The target is a DNA-binding helix-turn-helix protein from Slackia, or possibly one domain of it. The site is a largely polar surface of helices and connecting loops, with an exposed leucine among charged and amide side chains.

Target sequence: MGYDMQAIARRMKGLRTERGLDQATLSRISGVSLNLIQQYETGQSAMRLDTAASLAEALGCSIDALLCRG

The starting design is an 80-residue minibinder: SEEEEDLEVAAEIPNPDEAMLYLHQRVMLRALKKGLSKKEATEIQDEASDQIGNPGDQKLYHRIGMRLIKEEARRKARRR

The two are predicted to dock like this:
Amino acid sequence: MGYDMQAIARRMKGLRTERGLDQATLSRISGVSLNLIQQYETGQSAMRLDTAASLAEALGCSIDALLCRG
Amino acid sequence: SEEEEDLEVAAEIPNPDEAMLYLHQRVMLRALKKGLSKKEATEIQDEASDQIGNPGDQKLYHRIGMRLIKEEARRKARRR
Repeated sequence: MGYDMQAIARRMKGLRTERGLDQATLSRISGVSLNLIQQYETGQSAMRLDTAASLAEALGCSIDALLCRG
Repeated sequence: SEEEEDLEVAAEIPNPDEAMLYLHQRVMLRALKKGLSKKEATEIQDEASDQIGNPGDQKLYHRIGMRLIKEEARRKARRR
């Protein structure tokens, strides 16, 4: 399972903004810390699969869509 | 200043993630009070987050956010 962190950053930001969410609201809904969300959207950290599941659920998308695998 | 006031409140919040959440809220509220849309305010938050090198840099995040609010409000005022 390979990840392109910059592609994931752009995908996550796109999905979030498309749904009208700021980063703070996504943090509250997903339970993922704001620090990690900032890291993901700037391509600074690889996303763990459990974290991806939480964000995908909050964003209403599949994990594969979030991780740019589908 | 509004920037310093918000940073003083954030400094009293022990959890750094909660302090940053507070600052995101202040950027949103101050942008809306200046007549910016929620979308414009979110774009400012995102730009401030993109420009800080260290995630969680409260002071730099808020300085950039306040500057961008002022710049966008000025740009909209020139259209009158």

The binder's second helix lies against target Ala24 and Leu34. Its third helix meets target Lys13, Arg16, Asp22 and Gln23, and the following loop reaches target Gln39 and Gln44. All structures and binding effects here are computed rather than measured. Each trial edits the parent, the best binder so far, beginning with the starting design.

Trial 1 is T42I, at a third-helix threonine that rests against target Asp22. What happens to predicted binding is that it falls sharply. The variant has no reliable bound model, so contacts cannot explain the loss.

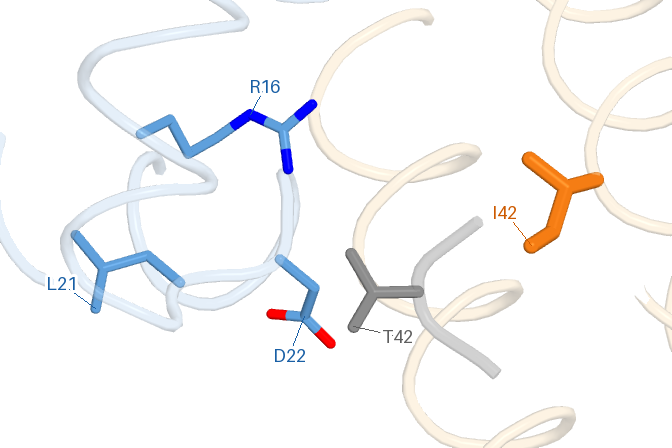
T42I laid onto the parent's pose near target Arg16, Leu21 and Asp22, with the old side chain gray, the new one orange and target residues blue. Throughout, dashed lines are the polar contacts of just the one model drawn; a bond that most other predictions lack is treated as absent in the text.

Trial 2 is D50N+I52T. Binder Asp50 forms a salt bridge with target Lys13, while Ile52 grazes target Gln38. The pair is worth a look, because it severely impairs modelled binding. No convincing complex emerges. Neutralizing the aspartate plausibly costs the salt bridge, but the edits cannot be separated.

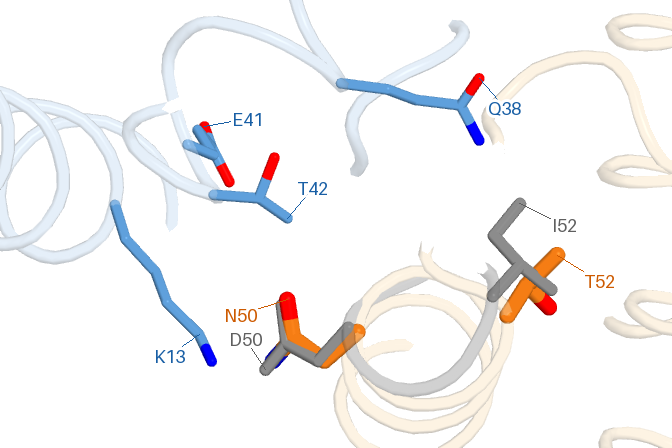
D50N+I52T overlaid on the parent's pose, with target Lys13, Gln38, Glu41 and Thr42.

Trial 3, M28R, replaces a second-helix methionine that only just reaches target Asp22. Think of it as a large downgrade to predicted binding. Arginine beside aspartate sounds attractive, but the binder's placement becomes uncertain, perhaps because a bulky charged group fits poorly here.

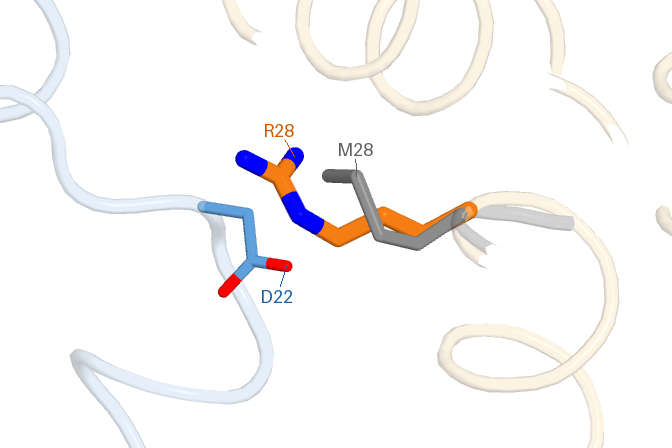
M28R on the parent's pose, beside target Asp22.

Trial 4 is D17W+P55K. Binder Asp17 lies against target Ser33 and Leu34 and hydrogen-bonds to the backbone of Leu34 and Asn35; binder Pro55 rests on target Gln39 and Gln44. Flagging this pair: probably much looser than the parent, by prediction. There is no dependable pose. Losing the backbone bonds or the proline's rigidity could each be responsible.

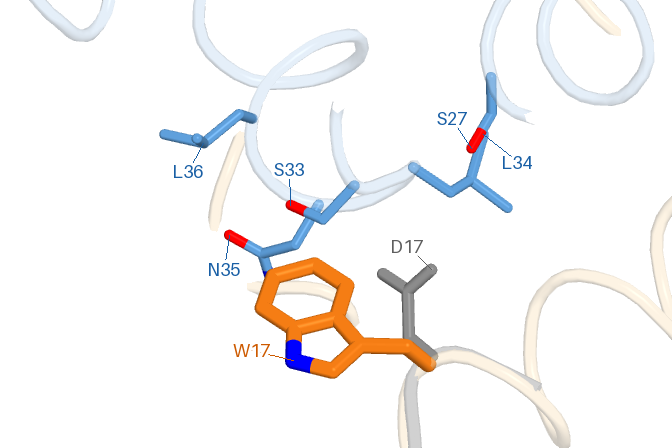
D17W overlaid on the parent's pose near target Ser33, Leu34 and Asn35.

Trial 5, I52Q+G53A, alters binder loop residues that brush target Gln38 and Gln44, respectively. What happens to computed binding is that it drops steeply. The binder finds no clear placement. Since the old contacts are light, a change in loop shape is a reasonable guess.

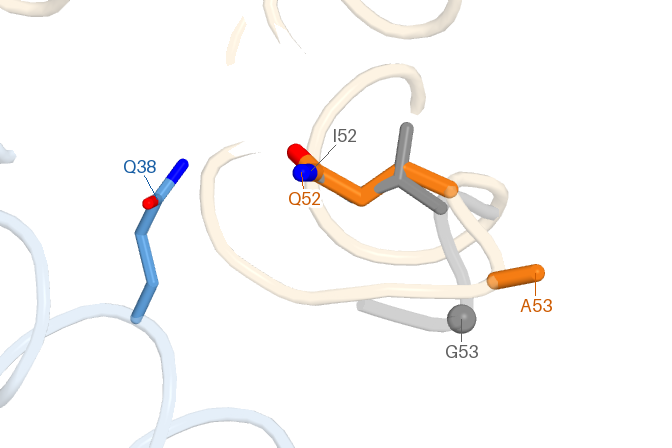
I52Q+G53A on the parent's pose, with target Gln38.

Trial 6 is D46T+S49K, both in the third helix. Binder Asp46 touches target Lys13 and forms a salt bridge with Arg16, though it sits near the like-charged Glu41. Binder Ser49 hydrogen-bonds to target Gln23 and Gln38. The pair deserves a look, because it greatly weakens predicted binding. No trustworthy complex results, and either edit could disrupt this polar network.

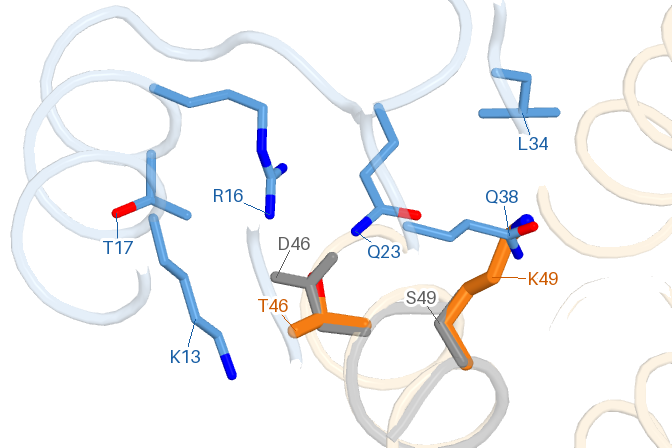
D46T+S49K laid onto the parent's pose among target Lys13, Arg16, Gln23 and Gln38.

Trial 7 is T42E+Q45E. Both binder residues contact target Asp22, and Gln45 also hydrogen-bonds to it. Think of this as a major downgrade to modelled binding. The pose is unresolved, but new carboxylates beside an aspartate would be expected to repel it.

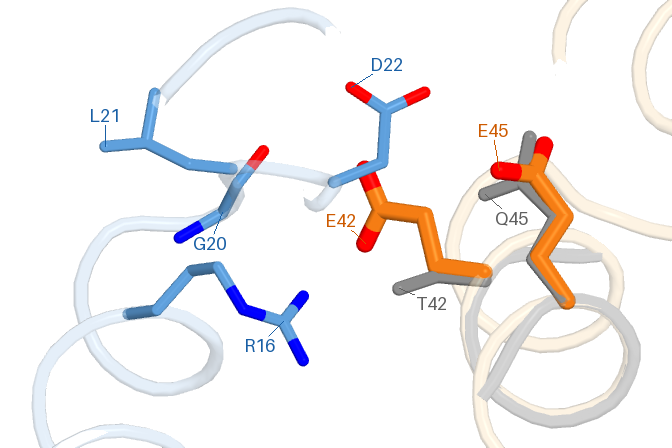
T42E+Q45E on the parent's pose near target Arg16, Gly20, Leu21 and Asp22.

Trial 8, G56T, changes a loop glycine in glancing contact with target Asn35 and Gln38. Flagging G56T: predicted to be far looser than the parent. No reliable pose is available. Threonine branches right next to the backbone, which this loop may accommodate poorly.

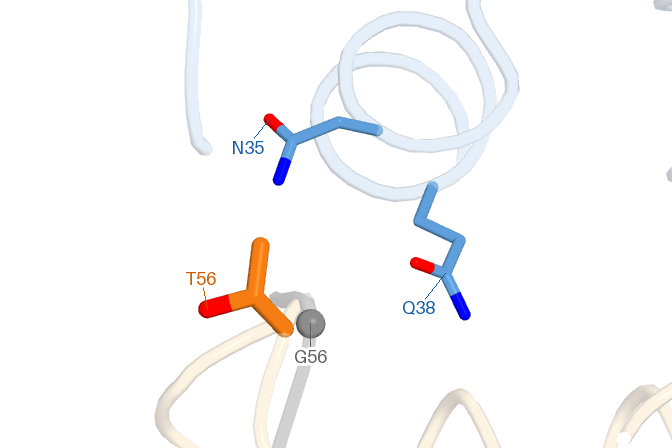
G56T overlaid on the parent's pose beside target Asn35 and Gln38.

Trial 9 is D17L, at the aspartate that bonds to the backbone of target Leu34 and Asn35. What happens to predicted binding is that it goes down a long way. The complex is again uncertain. Leucine has roughly aspartate's shape but cannot accept hydrogen bonds, suggesting that the polar group matters.

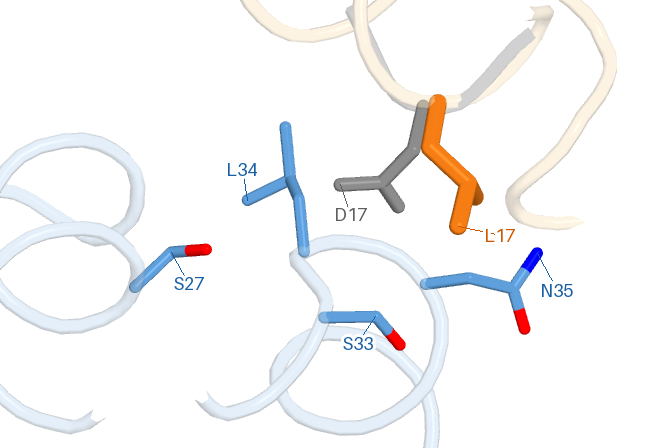
D17L on the parent's pose, with target Ser27, Ser33, Leu34 and Asn35.

Trial 10, G56Y, returns to the glycine skimming target Asn35 and Gln38. It is worth a look, because it hardly moves modelled binding. Binder Tyr56 and Pro55 now lean on target Asn35, and binder Ser49 on target Gln38. However, binder Asp17 loses its backbone hydrogen bonds and its packing against target Leu34. The gains and losses may cancel, and the edit is not kept.

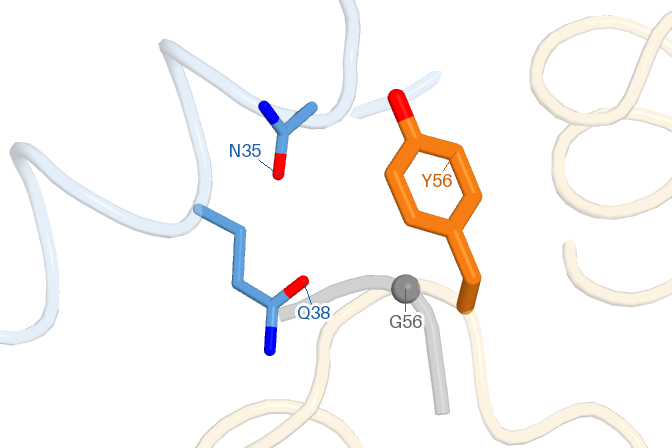
G56Y with target Asn35 and Gln38.

Trial 11 is D46Y, replacing the aspartate that touches target Lys13 and pairs with Arg16. Think of it as a steep downgrade to computed binding. With no credible pose to inspect, the likely causes are the lost salt bridge and the ring's bulk.

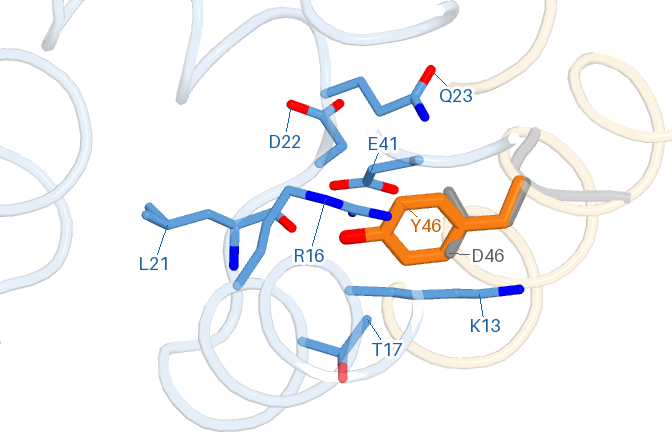
D46Y laid onto the parent's pose near target Lys13, Arg16 and Glu41.

Trial 12, T42S+D46A, shortens the binder side chains facing target Asp22 and Arg16, respectively. Flagging this pair: expected to be much looser than the parent. No settled complex appears. Every variant lacking binder Asp46 fares badly, which points to its salt bridge, although T42S may contribute. The parent is still the starting design.

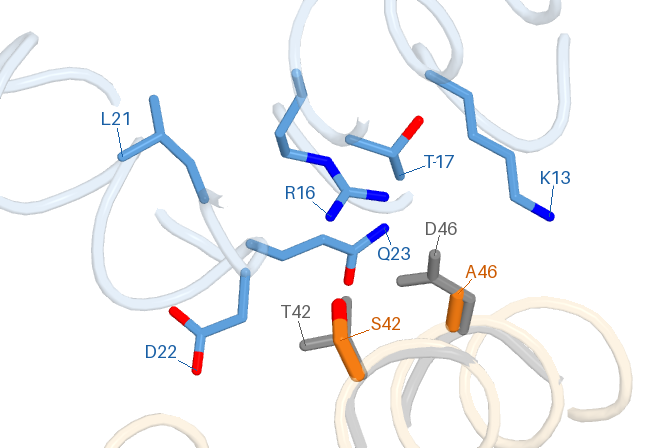
T42S+D46A on the parent's pose, with target Lys13, Arg16 and Asp22.

Trial 13 is N54K, at a loop asparagine with no persistent target contact. What happens to predicted binding is that it goes up. The lysine makes no lasting contact either, but the backbone of binder Gly56 gains a hydrogen bond to target Gln38. The benefit may be indirect, through a better-seated loop. N54K is carried forward.

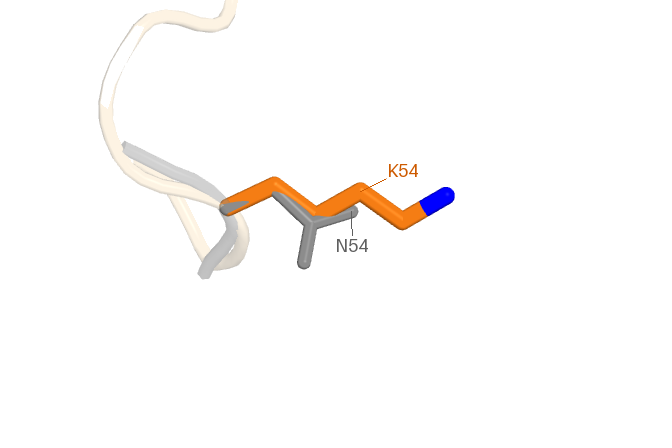
N54K, with no target residue close enough to draw.

Trial 14, Y61F, removes the hydroxyl from a fourth-helix tyrosine that has no regular contact with the target. It merits a look, because it leaves modelled binding about where it is. Phenylalanine also stays out of the interface, so the hydroxyl seems dispensable. The parent keeps its tyrosine.

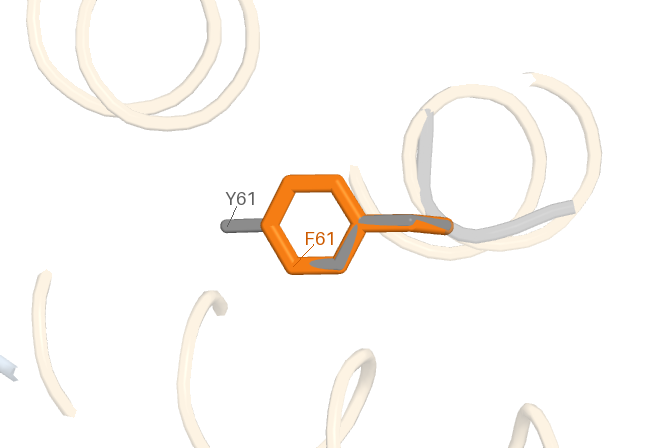
Y61F, with no target residue within drawing range.

Trial 15 applies T42I to the parent carrying N54K, where the threonine still rests on target Asp22. Think of it as an upgrade to predicted binding. Binder Ile42 spreads across target Gly20, Leu21 and Asp22, and binder Met28 now settles against that aspartate too. The broader packing probably explains the gain, and the edit is kept.

The same edit fares very badly in trial 1, and the parents differ only by N54K. Perhaps a better-seated loop lets the interface accommodate isoleucine, but the contacts do not establish why.

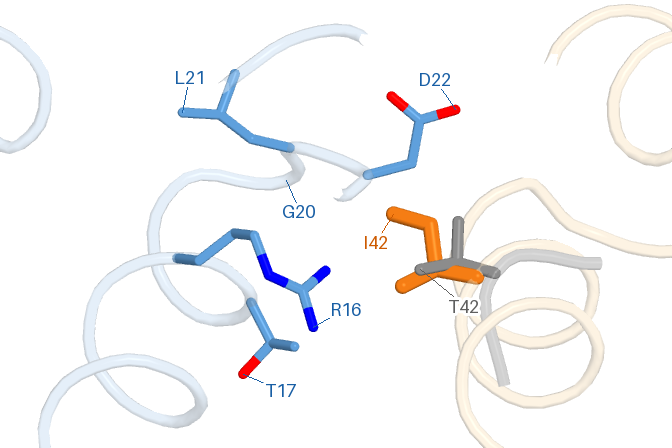
T42I with target Arg16, Thr17, Gly20, Leu21 and Asp22.

Trial 16 is L21Q+G65A. Binder Leu21, in the second helix, lies against target Ala24 and Leu34, while binder Gly65, in the fourth, has no stable target contact. Flagging this pair: probably tighter than the parent, by prediction. Binder Gln21 gives up target Ala24, keeps Leu34 and adds a hydrogen bond to Ser27. Binder Ala65 stays off the interface but may steady its helix. Either could supply the gain, and both are kept.

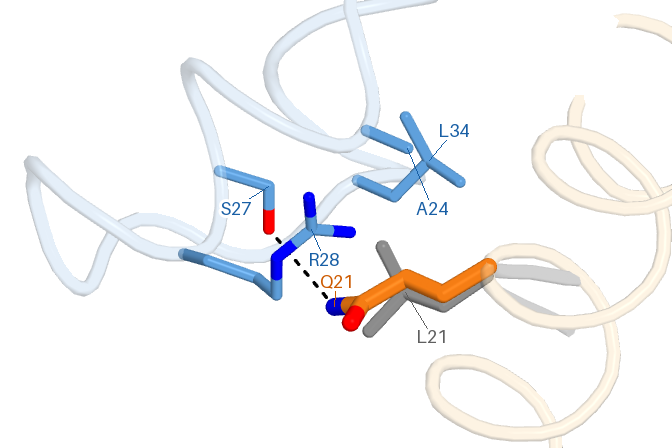
L21Q with target Ala24, Ser27, Arg28 and Leu34.

The best design overall is L21Q+T42I+N54K+G65A. Its interface is confidently modelled, and it is predicted to bind far better than the starting design.

Final sequence: SEEEEDLEVAAEIPNPDEAMQYLHQRVMLRALKKGLSKKEAIEIQDEASDQIGKPGDQKLYHRIAMRLIKEEARRKARRR

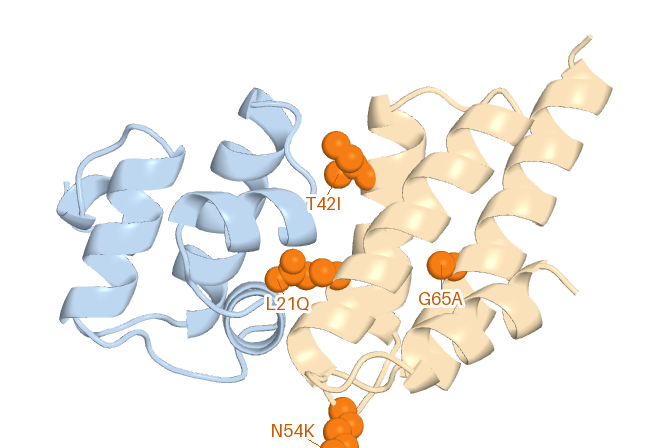
The whole final complex, with the target pale blue, the binder pale orange and side chains that differ from the start as orange spheres.

The predictions favor a binder that combines specific polar partners with close packing. On the second helix, that means Asp17 accepting hydrogen bonds from the target backbone, with binder Met20, Gln21 and His24 gathered around target Leu34. The glutamine and histidine also bond to target Ser27 and Gln38, respectively. On the third helix, they favor acidic Asp46 and Asp50 opposite target Arg16 and Lys13, and neutral, polar Gln45 and Ser49 opposite target Asp22 and Gln23. Hydrophobic binder Ile42 suits the target loop from Gly20 to Asp22, though only with N54K present. In the binder's own loop, Pro55 supplies packing and the Gly56 backbone bonds to target Gln38.

The predictions disfavor replacing binder Asp17 or Asp46, or introducing arginine at 28 or threonine at 56. Paired edits also caution against neutralizing binder Asp50, changing Ile52 and Gly53, or placing acids beside target Asp22. Positions without direct contacts can still matter, and an edit rejected on one parent may be favored on another.